Designing a minibinder against a LysR family transcriptional regulator

The binder covers an exposed strand on a LysR family transcriptional regulator from Gammaproteobacteria, along with neighboring loops, a hydrophobic patch and part of a helix. All structures and binding effects here come from a model, and experiments might show something different.

Target sequence: MEDAENSLSSAAMTPRGRLRVDVPSPLARLILVPALPAFHARYPDIQIDMGVSDRGVDLIGDNVDCVLRGGQITDQSLIARHVGDLQIGVYVAPSYVERLGAPAHPRELQNTDHCIVGFLSSRTSKIDPLVLCSENERIEITGNYVLAVDDGNAYHEAGLVGLGVIALPNYMAAAHQAVGALIPLFTQWRISPMPLYLAFPPNRHVNAKLRVFIDWIVELMEQHVPIANNQ

Starting minibinder, 86 residues: DDDDDLFDDLLDILLDLLEDDDERSGKWIFVSKDPSDAARRLFDRLIRELKDRFSNMTVRFVSFEDDDDDDGSSSSFFMLEISRRR

Here is the predicted structure of the unmutated complex.
Amino acid sequence: MEDAENSLSSAAMTPRGRLRVDVPSPLARLILVPALPAFHARYPDIQIDMGVSDRGVDLIGDNVDCVLRGGQITDQSLIARHVGDLQIGVYVAPSYVERLGAPAHPRELQNTDHCIVGFLSSRTSKIDPLVLCSENERIEITGNYVLAVDDGNAYHEAGLVGLGVIALPNYMAAAHQAVGALIPLFTQWRISPMPLYLAFPPNRHVNAKLRVFIDWIVELMEQHVPIANNQ
Amino acid sequence: DDDDDLFDDLLDILLDLLEDDDERSGKWIFVSKDPSDAARRLFDRLIRELKDRFSNMTVRFVSFEDDDDDDGSSSSFFMLEISRRR
């Protein structure tokens, strides 16, 4: 048995077993789960237990095989693959604009009747600030809000119903923007892209099921949220 | 045998990842929150072994302090960025 595995060159290993993964809520709903029928058809002996949250995950303490996460990866020992970049825009619903007008400048979100939808960091229990950069200026917004959530799908819907201005990955906004259900704001300003990593514990061997899952995520992220390149 | 066992395990993991990825470009990142000189020496050994085995490999080693606390308690970590390109 070990010799067959060691001598494999072109023969497919039979990936099988249970994968415990944790992924961000919007990526699960909009990208991963919709693609799972094709993955399951290819690898019918793999079962996926998917934790779906936008909170940070302790790779060791939560006993997961891997996590897909955005942002900083230096808060614990891990091995990671950079699999994508989330380009982020600022958006607002038409119903918000009808009620409050469209703010023309990011500073109008501070100390005015304009408001944001808050996104709660589960690590800090504070609202993530909206940070925008132009050529020579960096602005950090801590605006008023009616609702703050810790889930990206709820955050997205709150923006769609006009509860406030949102900072949303473009892949989430694209269909709504195309039909005018979300209006981009502050397009002369930039939000830093959020890198996506597929990460796992540093002491974990990559078995056949995890390898095919990594390859699948790499392909899938390239299709939907490709790594920003230098051209 | 203690540091050698850890080195062998990490090298085996990295070789598995890098050999399976030789048909595609990608960046692998290994983060260690162990600031010790032993961890540094282990990373130095890993870099040398990887460069010996892969001629088209870019390896970037970064070591820095994470100064996120105000009481002088700092977190040091090592980051090994590994790219291979066809």
């Amino acid at each position: 048995m070990e010799d067959a595995e060691n001598s494999l060159s072109s023969a497919a290993m039979t990936p099988r077993g249970r994968l415990r993964v944790d992924v961000p809520s919007p990526l699960a709903r909009l990208i991963l789960v919709p693609a799972l029928p094709a993955f399951h058809a290819r690898y019918p002996d793999i079962q996926i237990d998917m934790g779906v949250s936008d909170r940070g995950v302790d790779l060791i303490g939560d006993n997961v095989d891997c996590v897909l996460r955005g942002g900083q990866i230096t808060d614990q020992s891990l091995i990671a693959r950079h699999v994508g970049d989330l380009q982020i825009g600022v958006y607002v619903a038409p119903s918000y604009v009808e009620r409050l007008g469209a703010p023309a400048h990011p500073r109008e979100l501070q100390n005015t009747d304009h408001c944001i939808v808050g996104f709660l960091s589960s690590r800090t229990s504070k609202i993530d600030p909206l940070v925008l950069c132009s050529e020579n200026e960096r602005i950090e917004i801590t605006g008023n809000y009616v609702l703050a959530v810790d889930d990206g799908n709820a955050y997205h819907e709150a923006g769609l119903v006009g509860l406030g201005v949102i900072a949303l990955p473009n892949y989430m906004a694209a269909a709504h923007q195309a039909v005018g259900a979300l209006i981009p704001l502050f397009t002369q300003w930039r939000i830093s892209p959020m890198p996506l990593y597929l990460a796992f514990p540093p002491n974990r061997h990559v078995n056949a099921k995890l390898r095919v899952f990594i390859d699948w995520i790499v392909e899938l992220m390239e299709q939907h949220v490709p790594i920003a390149n230098n051209q | 045998d203690d540091d050698d066992d850890l080195f062998d395990d990490l090298l085996d993991i990295l070789l598995d990842l890098l050999e399976d990825d030789d048909e595609r470009s990608g960046k692998w990142i290994f983060v260690s929150k162990d600031p010790s000189d032993a961890a540094r020496r282990l990373f130095d050994r890993l870099i040398r072994e990887l460069k010996d085995r892969f001629s088209n490999m870019t390896v970037r080693f970064v070591s820095f302090e994470d100064d996120d606390d105000d009481d002088g308690s700092s977190s040091s970590f090592f980051m090994l960025e590994i790219s291979r390109r066809r």

The binder's first strand lies alongside the target's, with backbone hydrogen bonds from binder K27, I29 and V31 to target H82, A80 and L78, respectively. Binder W28 and F30, together with L17 from the first helix, gather around target I79. Nearby, binder D20 and D21 form salt bridges with target R211 and R81. Each round mutates the best binder so far, called the reference, beginning with this design.

Problem: Round 1 makes F30N in the binder's first strand. What happens when a small amide replaces an aromatic ring?

Solution: Binding is predicted to weaken greatly. F30 rests against target I79 and P202, and the asparagine variant cannot be placed reliably. A polar amide is probably a poor partner for these nonpolar neighbors.

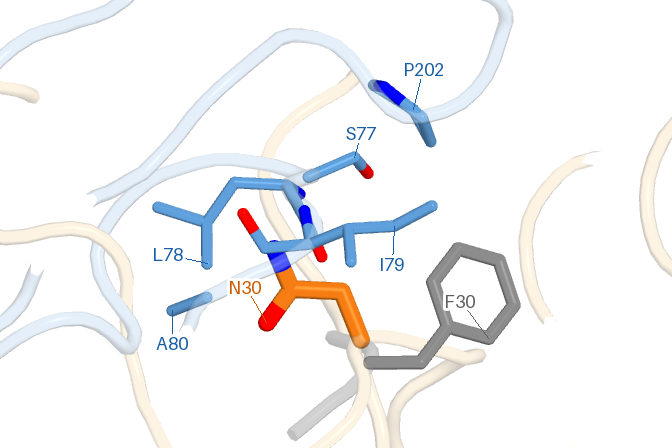
F30N is overlaid on the reference pose near target I79 and P202, with the old side chain gray, the new one orange and target residues blue. In every panel, a dashed line is a polar contact in that particular model; the text follows the consensus of the predictions, so the two can differ.

Problem: Round 2 combines R24N in a loop with F30E and K33H in the first strand. How does the binder respond?

Solution: The predicted loss is large. In the reference, R24 skims target D215 and V218, while K33 lies along target D75 and Q76. The variant's position is uncertain. Putting a charge beside target I79 is plausibly costly, though the mutations cannot be judged separately.

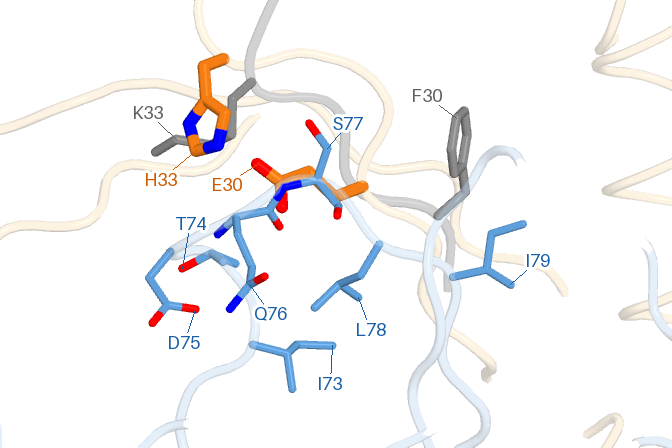
F30E and K33H are overlaid on the reference pose beside target I73 through I79.

Problem: What do you expect from round 3, with L17Y in the first helix and G26K and F30Y in the first strand?

Solution: This variant is far less likely to bind, by the model, and has no dependable placement. Binder L17 normally meets target I79, F200 and V206. Tyrosines may be too bulky or polar for this patch, but the lysine could also contribute.

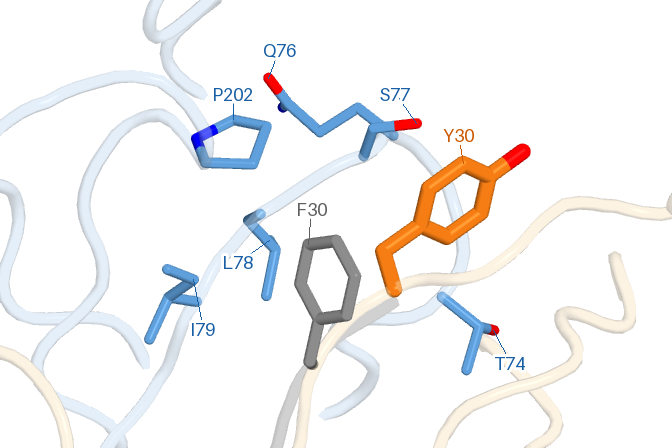
F30Y is overlaid on the reference pose near target L78, I79 and P202.

Problem: Round 4 joins F30Y to L17R and I29Q. Where does this combination land?

Solution: It is computed to be unfavorable. Binder I29 sits against target I73 and Y197, so all three mutations add polarity at largely hydrophobic contacts. That is a reasonable suspect, although the new contacts cannot be read with confidence.

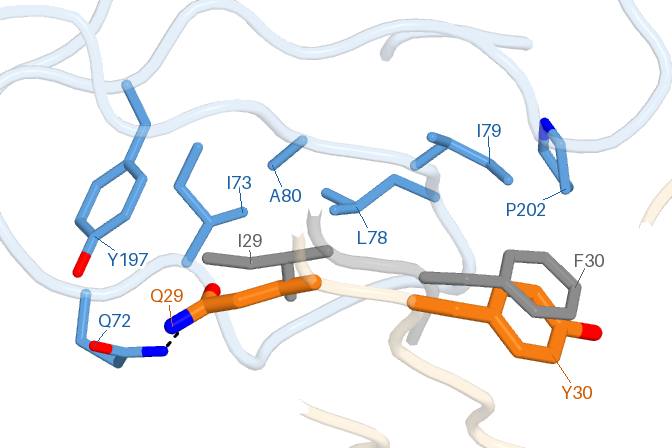
I29Q and F30Y appear with target I73, I79, Y197 and P202.

Problem: Round 5 makes D69Y in a binder loop. What does trading an acid for a ring do here?

Solution: Predicted binding is essentially unchanged. Neither side chain keeps contact with the target, and the starting design remains the reference.

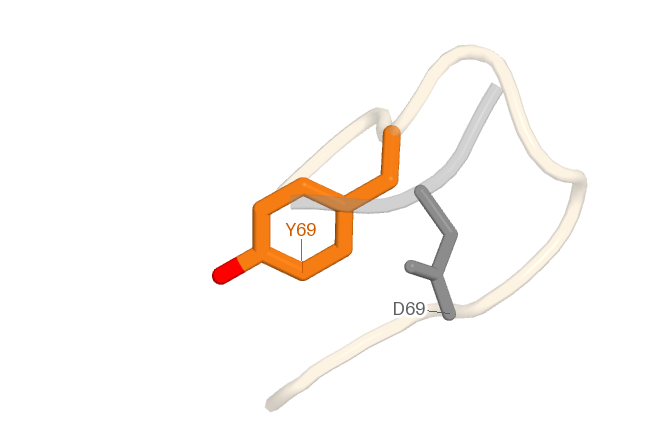
D69Y is shown with no target residue close enough to draw.

Problem: Round 6 makes F30L. How does a branched aliphatic side chain compare with the ring?

Solution: Leucine is predicted to strengthen binding, and F30L enters the reference. It only grazes target L78, I79 and P202. Binder V31 gains contact with target T74, while binder L17 loses target I79. Perhaps a smaller side chain that stays nonpolar lets the paired strands settle more comfortably.

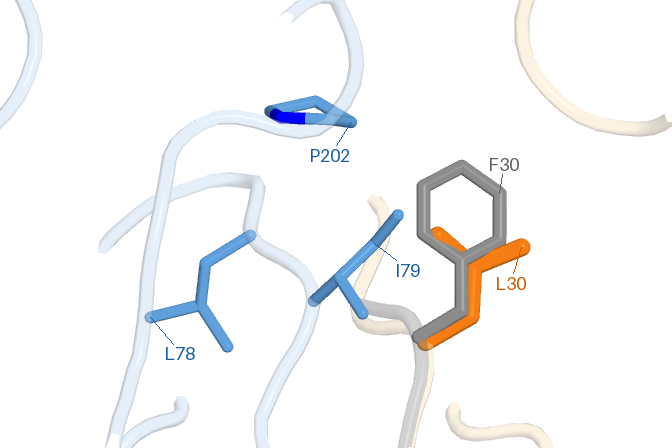
F30L appears beside target L78, I79 and P202.

Problem: Round 7 changes the next strand position with V31R. What follows from a long, charged side chain?

Solution: It is expected to reduce affinity. Arginine keeps valine's backbone pairing with target L78 and adds hydrogen bonds to the backbone of target T74, D75 and Q76. However, binder K33 and F77 both lose their hold on target T74. The new bonds may not repay that disruption and the cost of taking water away from a charge.

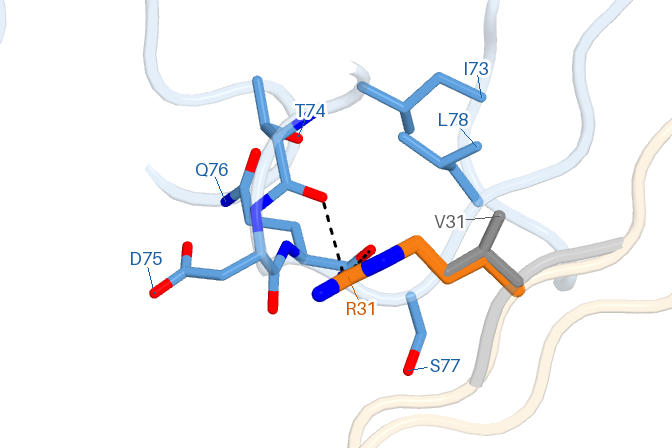
V31R appears with target I73 through L78.

Problem: Round 8 lengthens an acid in the first helix with D16E. What is the effect?

Solution: The mutation is computed to be about neutral and is set aside. A salt bridge with target R211 gives way to contact with target V206, possibly an even trade.

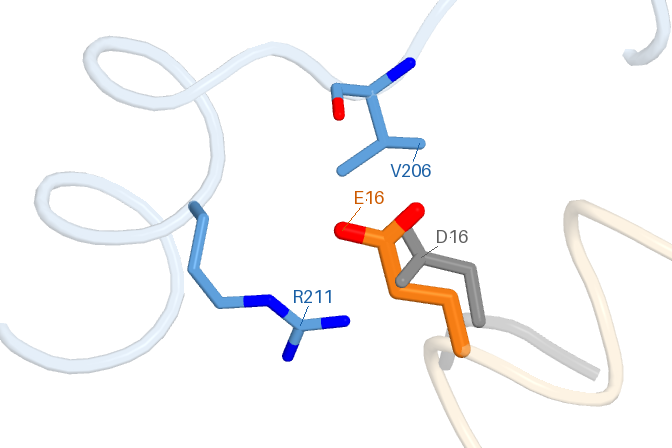
D16E is shown near target V206 and R211.

Problem: Round 9 brings E23G in a loop, G26A in the first strand and M79L in the third. How do they fare together?

Solution: They give a predicted loss. Their own contacts hardly change: position 23 stays free, while 26 and 79 brush target R81 and T74. Binder L30 gains contact with target I79, but binder K27 loses its backbone bond to target H82, suggesting that the strand pairing frays at that end.

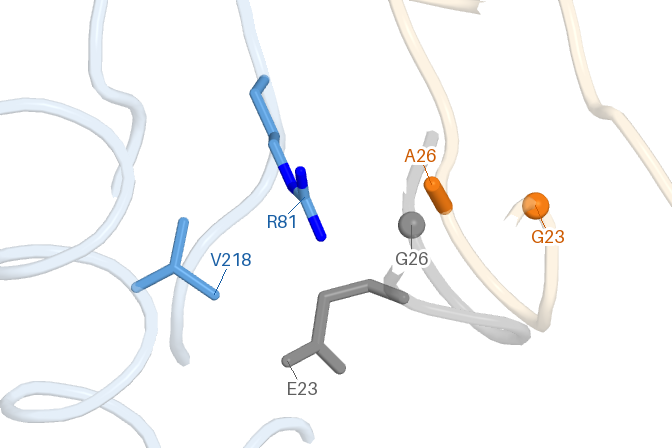
G26A and E23G appear with target R81 and V218.

Problem: What comes of enlarging a ring in the third strand, with F77W in round 10?

Solution: The binder becomes less likely to bind, by the model. Either ring lies against target T74, but with tryptophan, binder V31 and K33 lose their contacts to that threonine. The larger ring may nudge the target loop away from them.

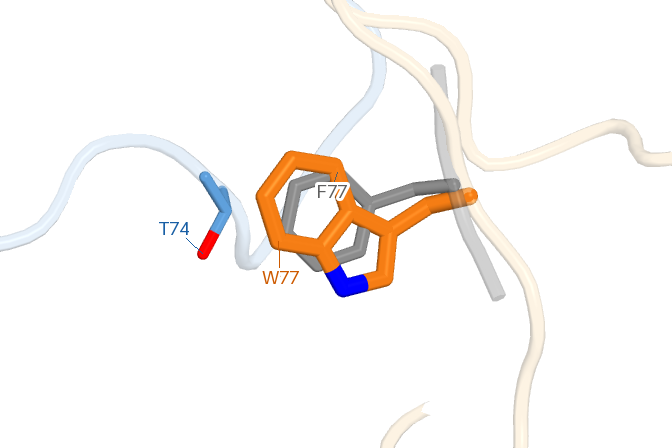
F77W is shown beside target T74.

Problem: Round 11 makes W28R in the first strand. How does arginine serve in place of tryptophan?

Solution: It is expected to reduce affinity sharply. W28 spans target I79, A80, R81, F200 and I214, and the variant finds no convincing placement. Arginine probably cannot replace that broad ring surface, and it may be repelled by target R81.

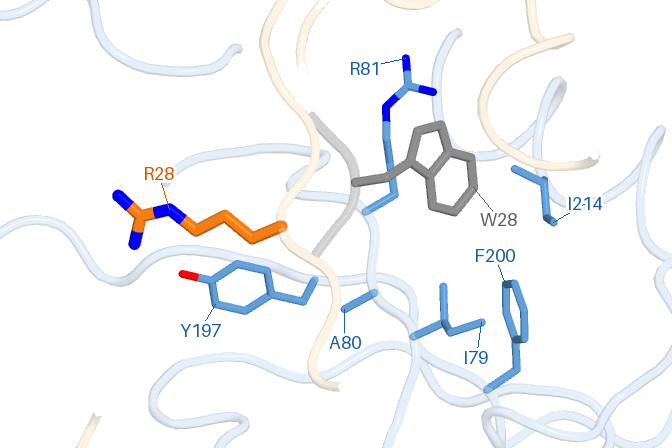
W28R is overlaid on the reference pose among target I79, R81, F200 and I214.

Problem: Round 12 combines D20L in the first helix with L30M, V31P and K33E in the first strand. What is your forecast?

Solution: The set is computed to be strongly unfavorable, leaving the bound arrangement unresolved. Binder V31 pairs with the backbone of target L78, and proline lacks the amide hydrogen used in strand pairing. That is a plausible cause, but the salt bridge from binder D20 to target R211 also becomes impossible, and no mutation is isolated.

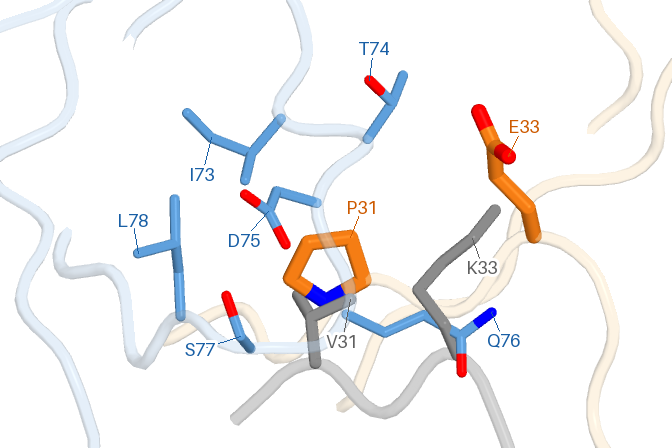
V31P and K33E appear along target I73 through L78.

Problem: Round 13 makes W28D. What does a short, negative side chain do at this position?

Solution: It brings a large predicted loss, with no reliable bound structure. Although aspartate could in principle attract target R81, it cannot cover target I79, F200 and I214 as tryptophan does. Since both charges fare badly, the missing hydrophobic surface is the likelier explanation.

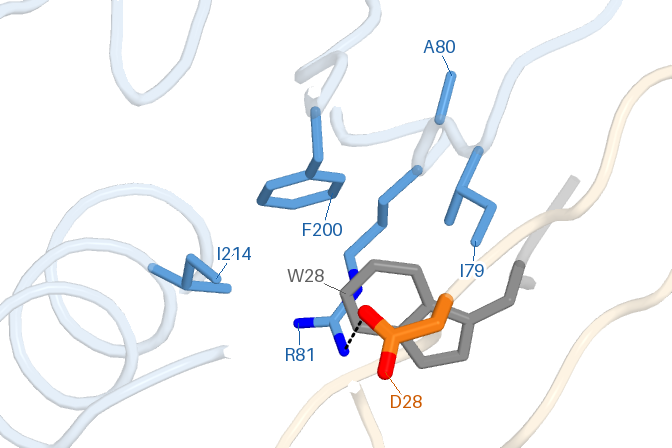
W28D is shown with target I79, R81, F200 and I214.

Problem: Round 14 makes L17F in the first helix, V31Y in the first strand and M79E in the third. Which way does it go?

Solution: Binding is predicted to weaken severely, and the model cannot settle the complex. In the reference, L17 meets target F200 and V206, V31 meets target T74 and L78, and M79 just reaches target T74. The rings may crowd these sites, though the added charge could matter too.

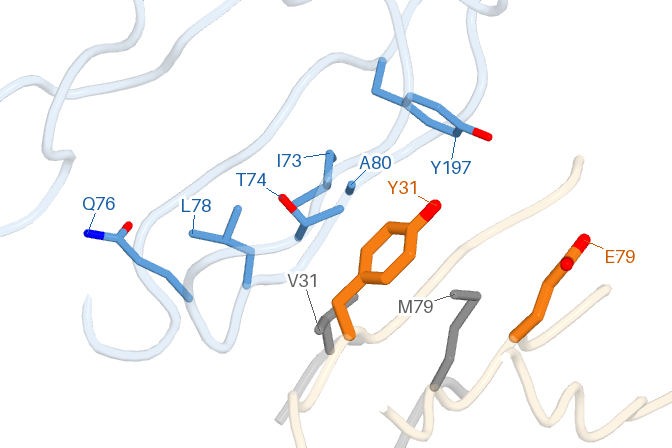
V31Y and M79E appear near target I73, T74 and L78.

Problem: Round 15 reverses a charge in the first helix with D9R. What results?

Solution: This is a predicted gain, and D9R joins F30L in the reference. Aspartate has no lasting target contact, and arginine only brushes target N203. Binder I13 picks up target V206 as binder L17 loses target F200. These small shifts do not clearly explain the result.

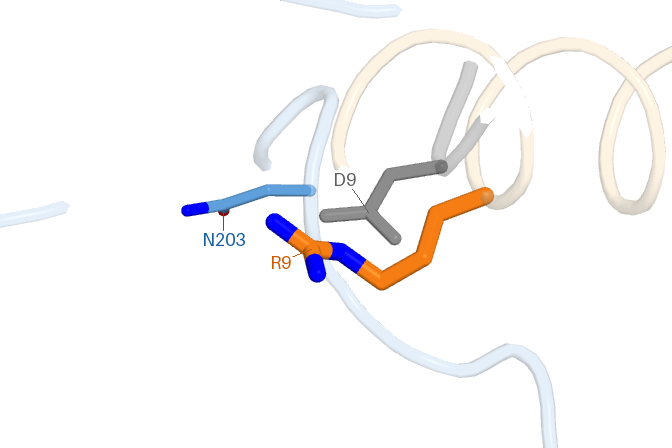
D9R is shown near target N203.

Problem: Round 16 combines G26S, K27R and S32I in the first strand with D69Y in a loop. How does this set compare?

Solution: It is expected to enhance affinity, and all four mutations are kept. R27 retains lysine's backbone pairing with target H82 and adds packing and a further hydrogen bond to it. Positions 26 and 32 still only skim target R81 and S77, and Y69 stays free. Binder I13 shifts from target V206 to I79 and N203, binder L17 regains target F200, and binder K33 lets go of target T74 and D75. The arginine is an appealing explanation, but the credit belongs to the set.

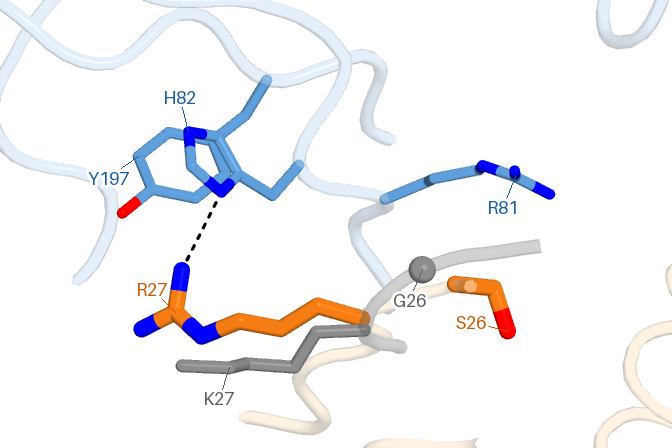
K27R and G26S appear with target R81, H82 and Y197.

Problem: Round 17 makes R9M in the first helix, R27E and I32L in the first strand and D66S in the second. What is the net effect?

Solution: Predicted affinity stays about level, so the reference stands. M9 settles against target N203 as binder I13 leaves it, and binder W28 loses target I214. E27 keeps only the backbone bond to target H82. Either arginine's extra contacts matter little, or other changes compensate.

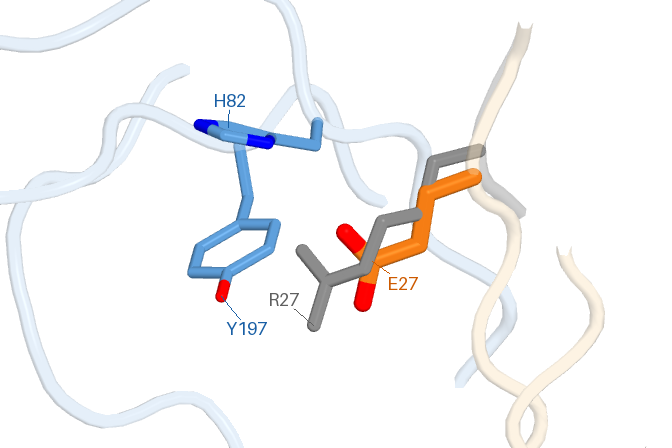
R27E is shown beside target H82 and Y197.

Problem: Round 18 makes D20A in the first helix, with M57I and D67P in the second strand. What would you predict?

Solution: The combination is computed to be favorable and is carried forward. A20 gives up the salt bridge with target R211, I57 makes no lasting target contact, and P67 lightly meets target R123. Binder R27 also loses its extra hydrogen bond to target H82, and binder W28 loses target I214. The contacts leave this outcome unexplained.

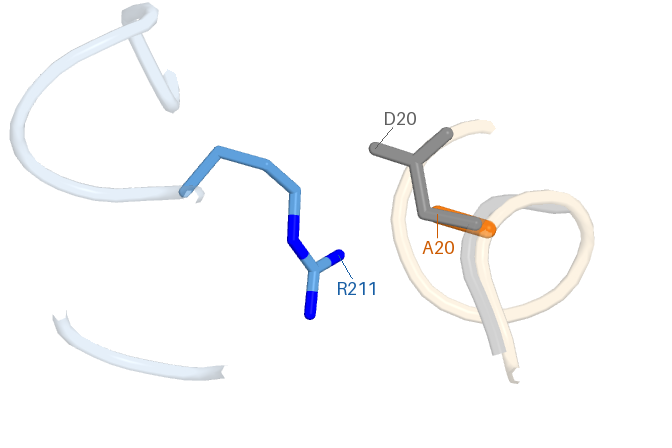
D20A appears beside target R211.

The best design overall comes from round 18 and carries D9R, D20A, G26S, K27R, F30L, S32I, M57I, D67P and D69Y. By the model, it is far more likely to bind than the start, and its interface is predicted with confidence.

Final sequence: DDDDDLFDRLLDILLDLLEADDERSSRWILVIKDPSDAARRLFDRLIRELKDRFSNITVRFVSFEDPDYDDGSSSSFFMLEISRRR

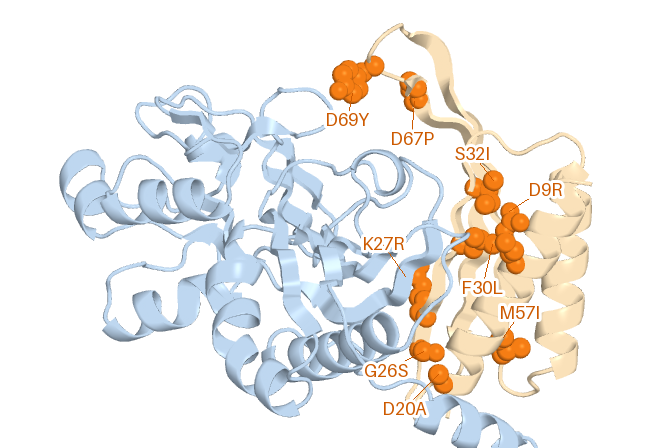
The whole final complex shows the target in pale blue and the binder in pale orange, with side chains that differ from the start as orange spheres.

What, then, does this target want? The predictions favor an unbroken strand pairing binder positions 27, 29 and 31 with target H82, A80 and L78. Along it, they favor tryptophan at 28 over target I79 and F200, leucine at 30, and compact valine at 31. Binder I29, against target I73 and Y197, and L17, against target F200 and V206, also seem worth keeping aliphatic, though they change only in combinations.

Around this core, the favored design sets binder F64 and F77 against target T74. It also pairs binder D21, R24 and D66 with the opposite charges of target R81, E222 and R123, although none of these bridges is tested alone. The predictions argue against charge at binder position 28, polar side chains at 30, arginine at 31 and tryptophan at 77, and more tentatively against proline or a bulky ring at 31. Above all, they favor preserving the paired backbone and the close nonpolar fit around it.